A binder for this site on the 14 kDa subunit of Daphnia replication protein A must cover exposed aromatic and aliphatic side chains while accommodating the charged groups among them. The starting design is a three-helix miniprotein of 65 residues.

Target: MQYPVKSSIRVIGTMLLAREYDNKDVCIMGYPQEVASNGRQFLLKTTDQKNIQVVLSQPIGEHLDGMVQVRGKFDGQRIQAESYNLLLPELTGDFDDNTYNEAVKFLSK

Starting binder: SGLDSFRKYLESEMQKLKDNGKSDELLDYKERVKKTVPLGLDDSESEKRRQLIKVADEVYEKFSQ

All structures and binding outcomes here come from computation, not measurement. Each step makes one or two swaps in the parent, the best design so far, which is retained unless a variant improves on it.

It would seem that Phe6→Leu, in binder helix 1, leaves predicted affinity far lower. The phenyl ring lies against target Thr99, Glu102 and Ala103, whereas leucine reaches only Glu102, and binder Leu52 also loses target Phe106. The smaller side chain probably underfills this stretch of the target helix.

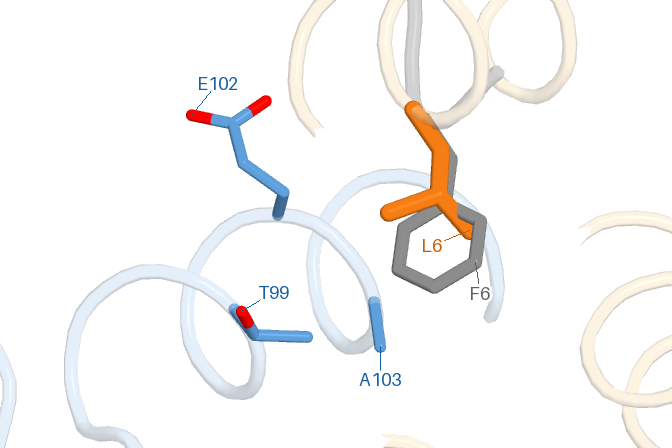
Phe6→Leu beside target Thr99, Glu102 and Ala103, with the old side chain gray, the new one orange and target residues blue. The close-ups each come from a single predicted structure, whose polar contacts are dashed; only those that persist from model to model count as bonds in the text.

Tyr9→Met in helix 1 with Thr36→Glu in helix 2 is a large predicted loss for binding. Tyr9 covers target Asn98, Thr99 and Glu102, while Thr36 meets target Phe95 and Tyr100 and hydrogen-bonds to the Asp96 backbone. The variant cannot be placed reliably. A carboxylate may suit that aromatic and acidic pocket poorly, but either swap could be responsible.

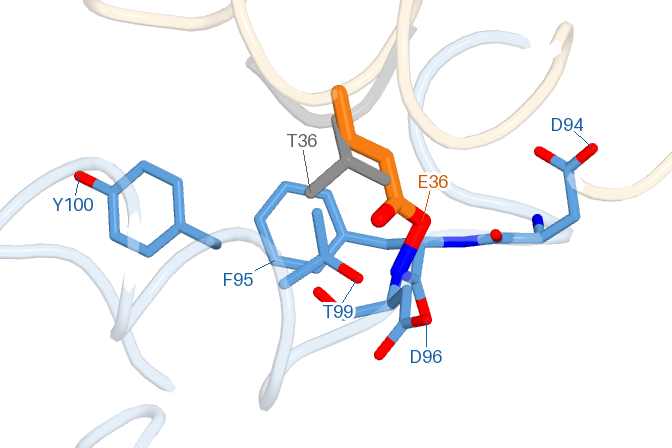
Thr36→Glu near target Phe95, Asp96 and Tyr100.

Predicted affinity after Tyr9→Phe and, in helix 3, Lys48→Asp stands above that of the parent. Phe9 keeps the tyrosine's three partners, suggesting that the hydroxyl is dispensable. Asp48 still touches target Phe106 and Leu107 but gives up a hydrogen bond to the latter's backbone. These contacts do not explain the gain, and both swaps carry forward.

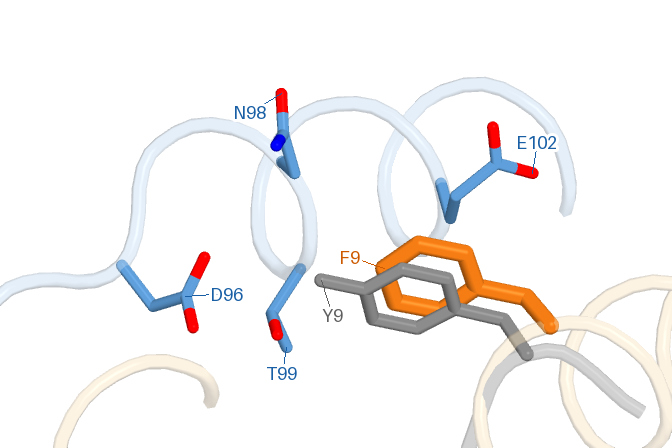
Tyr9→Phe against target Asn98, Thr99 and Glu102.

Gly2→Trp, near the start of helix 1, seems to leave modelled affinity lower. Glycine only grazes target Phe106, while the indole rests on both Phe106 and Leu107. However, binder Leu3 loses Phe106, and Phe6 shifts from target Glu102 toward Phe106. The added bulk may disturb more useful packing than it supplies.

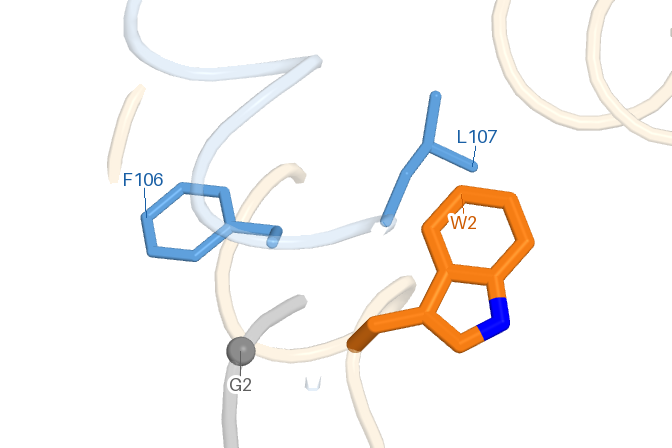
Gly2→Trp beside target Phe106 and Leu107.

Phe6→Asn with Val33→Asn, in helix 2, is a severe computed loss. Both original side chains contact target Thr99, and no credible bound arrangement remains. Two polar amides are presumably poor replacements for this nonpolar cover.

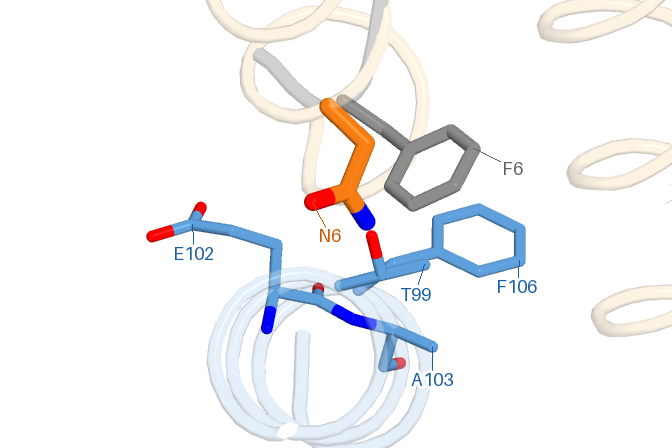
Phe6→Asn laid onto the parent's pose, with target Thr99, Glu102, Ala103 and Phe106.

After Leu3→Ala and Phe6→Leu, both in helix 1, expected affinity stands far below the parent's. Alanine scarcely reaches target Phe106, which Leu3 had covered. Leu6 now meets target Glu102, Ala103 and Phe106 but again misses Thr99. Since Phe6→Leu is already costly alone, the effect of Ala3 is unresolved.

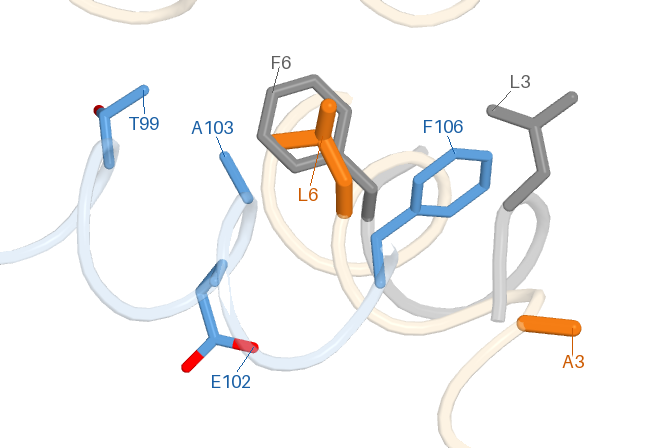
Leu3→Ala and Phe6→Leu near target Thr99, Glu102, Ala103 and Phe106.

It appears that Arg32→Tyr in helix 2, with Glu45→Gln in the following loop, leaves predicted affinity much lower. Arg32 lies along target Asp94 and Asp96, forming a salt bridge with the latter, and Glu45 pairs with target Arg10. Both charges are removed, which may be why the model finds no dependable complex.

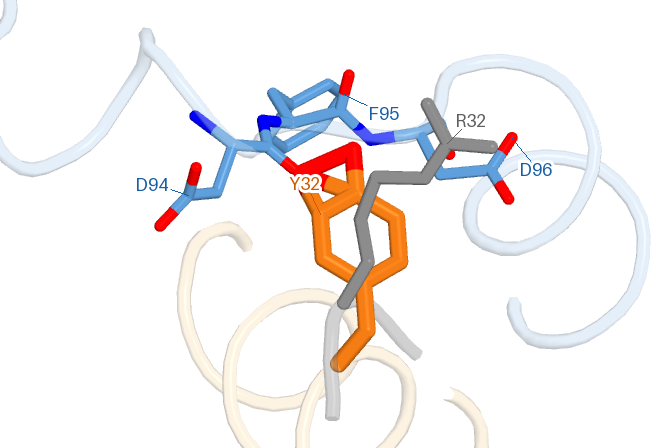
Arg32→Tyr beside target Asp94, Phe95 and Asp96.

Phe9→Lys with Leu52→Ile, in helix 3, is a large predicted loss. Of the ring's partners, lysine retains only target Glu102, and isoleucine trades target Ala103 and Phe106 for Leu107. The binder shifts, breaking the salt bridges from its Arg32 and Lys35 to target Asp96 and Asp94. Altered packing at either position could cause this movement.

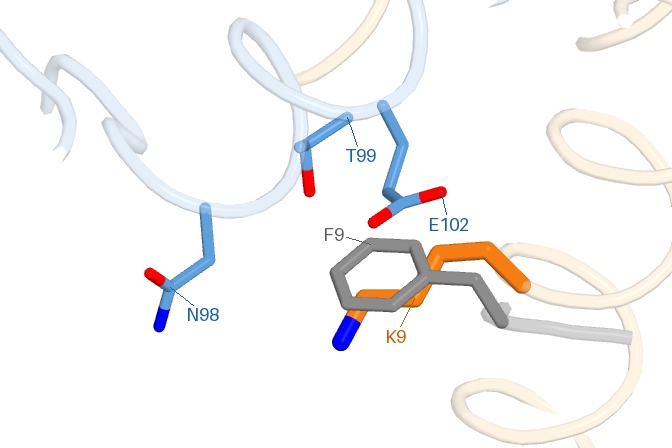
Phe9→Lys near target Asn98, Thr99 and Glu102.

Computed affinity after Arg32→Ala and Glu45→Lys falls well below that of the parent, and the binding mode becomes uncertain. Alanine cannot pair with the target aspartates, while lysine brings a positive charge to the former partner of target Arg10. Both probably weaken the electrostatic match.

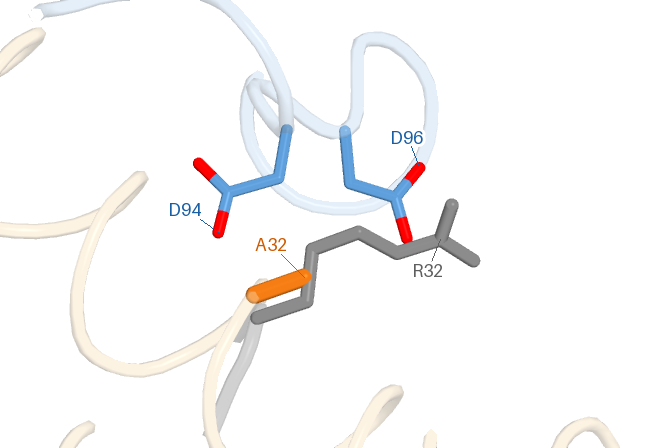
Arg32→Ala near target Asp94 and Asp96.

It would seem that Arg32→Phe alone leaves predicted affinity far lower. Again no convincing placement emerges, this time with binder Glu45 intact. The target's acidic loop appears to need arginine's charge or hydrogen-bonding reach, which phenylalanine, tyrosine and alanine cannot match.

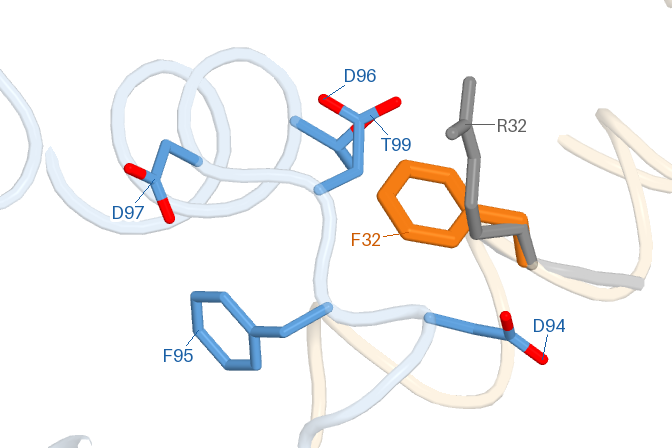
Arg32→Phe laid onto the parent's pose, with target Asp94, Phe95, Asp96 and Asp97.

Phe6→Met with Tyr29→Phe, in helix 2, is a major modelled loss. Methionine keeps target Glu102 but loses Thr99 and Ala103, while position 29 remains at the fringe of target Asp96 and Thr99. Taken with the leucine variants, this suggests that position 6 needs a broad, rigid ring, though the lost hydroxyl may also matter.

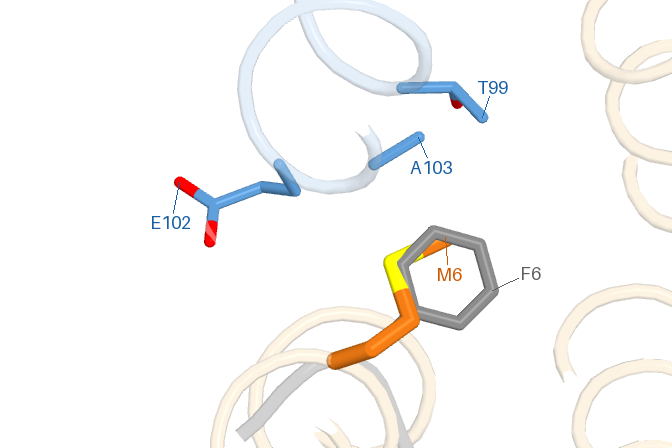
Phe6→Met beside target Thr99, Glu102 and Ala103.

Predicted affinity after Ser5→Arg, in helix 1, stands above the parent's, and the swap is kept. Serine has no persistent partner, whereas arginine brushes target Glu102 and Lys105. Binder Arg32 also exchanges its salt bridge with target Asp96 for a hydrogen bond to the Asp94 backbone. Attraction to Glu102 may help, but such light contact leaves the cause uncertain.

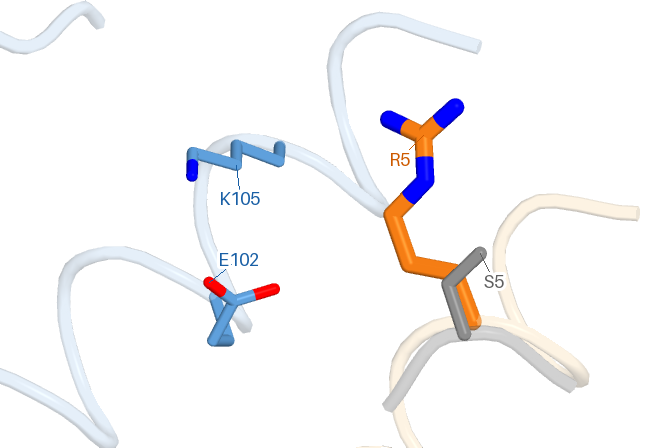
Ser5→Arg near target Glu102 and Lys105.

Gln51→Met, in helix 3, appears to leave computed affinity about where it was. Methionine settles against target Phe106, which glutamine only skims, and binder Arg5 gains a hydrogen bond to the backbone of target Lys105. The extra contact brings no evident benefit, so the parent stays.

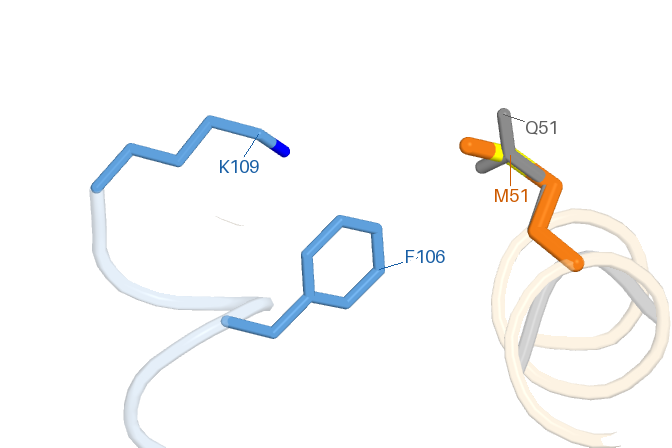
Gln51→Met beside target Phe106 and Lys109.

Lys35→Arg in helix 2 with Gln51→Val is a predicted gain for binding, and both enter the parent. Arginine preserves the salt bridge to target Asp94, valine remains marginal to target Phe106, and binder Thr36 gains packing against target Asp96. The guanidinium may hold the acidic loop more favorably, but neither swap is tested alone.

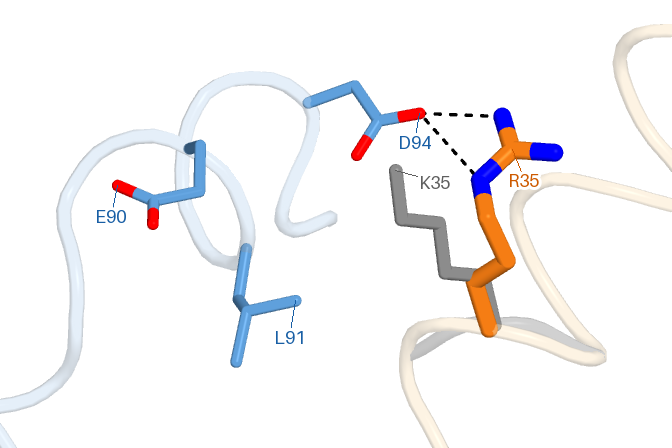
Lys35→Arg near target Glu90, Leu91 and Asp94.

Expected affinity after Asp42→Glu, in the loop following helix 2, is roughly level with the parent's, and the swap is not adopted. Asp42 bridges target Arg10 and Arg71, whereas the longer glutamate hydrogen-bonds to target Gln69. Binder Asp43 takes over both arginines, and Glu45 loses Arg10. One loop carboxylate can apparently stand in for another.

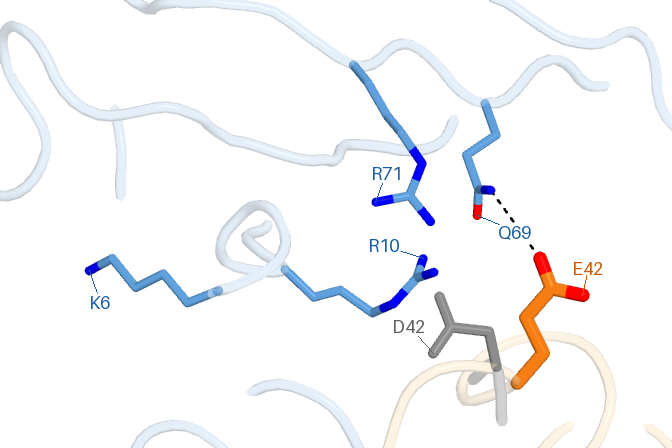
Asp42→Glu among target Arg10, Gln69 and Arg71.

It would seem that Leu39→Trp and Leu41→Trp, at the end of helix 2 and in the loop, leave predicted affinity far lower. Leu39 nestles among target Leu87, Leu91, Thr92 and Phe95, but Trp39 finds no lasting partner. Position 41 leaves target Tyr100 and Leu107 for Arg10, which loses its salt bridge to binder Asp42. One or both indoles are probably too large.

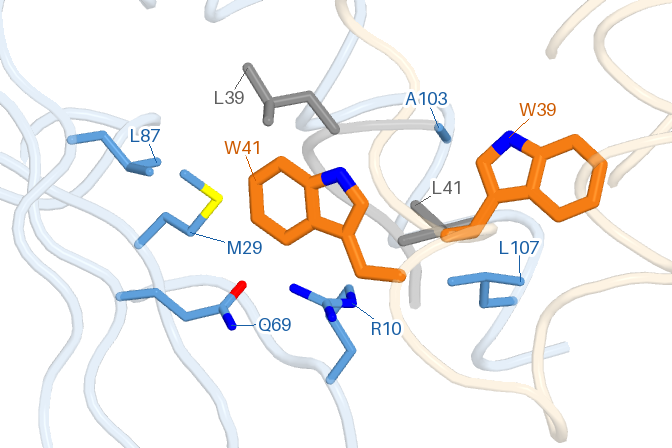
Leu39→Trp and Leu41→Trp, with the old binder laid onto the new pose, near target Arg10, Leu87 and Leu107.

Leu3→Phe with Leu41→Lys is a large computed loss. Phe3 maintains contact with target Phe106, but Lys41 abandons target Tyr100 and Leu107 and only grazes Arg10. Binder Asp42 again loses that arginine, and Leu39 loses target Leu87. A cation replacing nonpolar packing near an arginine is the likelier cause, although it is not isolated.

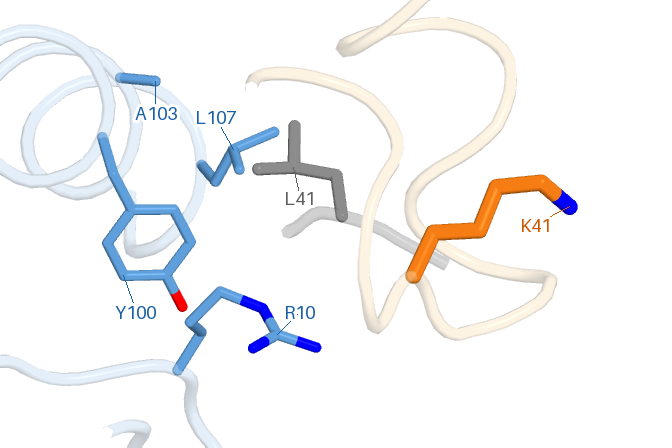
Leu41→Lys near target Arg10, Tyr100, Ala103 and Leu107.

The best design overall combines Ser5→Arg, Tyr9→Phe, Lys35→Arg, Lys48→Asp and Gln51→Val. It is predicted to bind far better than the starting design, through a confidently modelled interface, although its Arg5 lies near the like charge of target Lys109.

Best binder: SGLDRFRKFLESEMQKLKDNGKSDELLDYKERVKRTVPLGLDDSESEDRRVLIKVADEVYEKFSQ

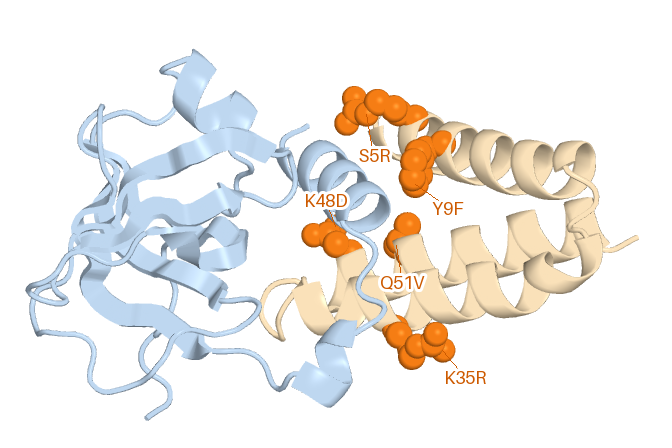
The final complex, with the target pale blue, the binder pale orange and side chains that differ from the start as orange spheres.

For this target, the predictions favor nonpolar cover of the helix running from Asn98 to Leu107, flanked by complementary charges. On the binder, that means phenyl rings at 6 and 9 over target Thr99 and Glu102, with Leu3 and Leu52 against target Phe106. Binder Val33, Thr36, Leu39 and Leu41 complete the packing, though support for them comes only from paired swaps. The target's Asp94 and Asp96 loop is best met by arginine at binder position 32 and a cation at 35, while target Arg10 and Arg71 suit carboxylates in the binder loop. At the edge, arginine is favored at binder position 5, and position 51 tolerates varied side chains.

The predictions disfavor replacing binder Phe6 with an aliphatic residue, removing Arg32 or crowding position 2. More tentatively, they argue against tryptophan at 39 or 41 and against new charges at the packed positions 9, 36 and 41.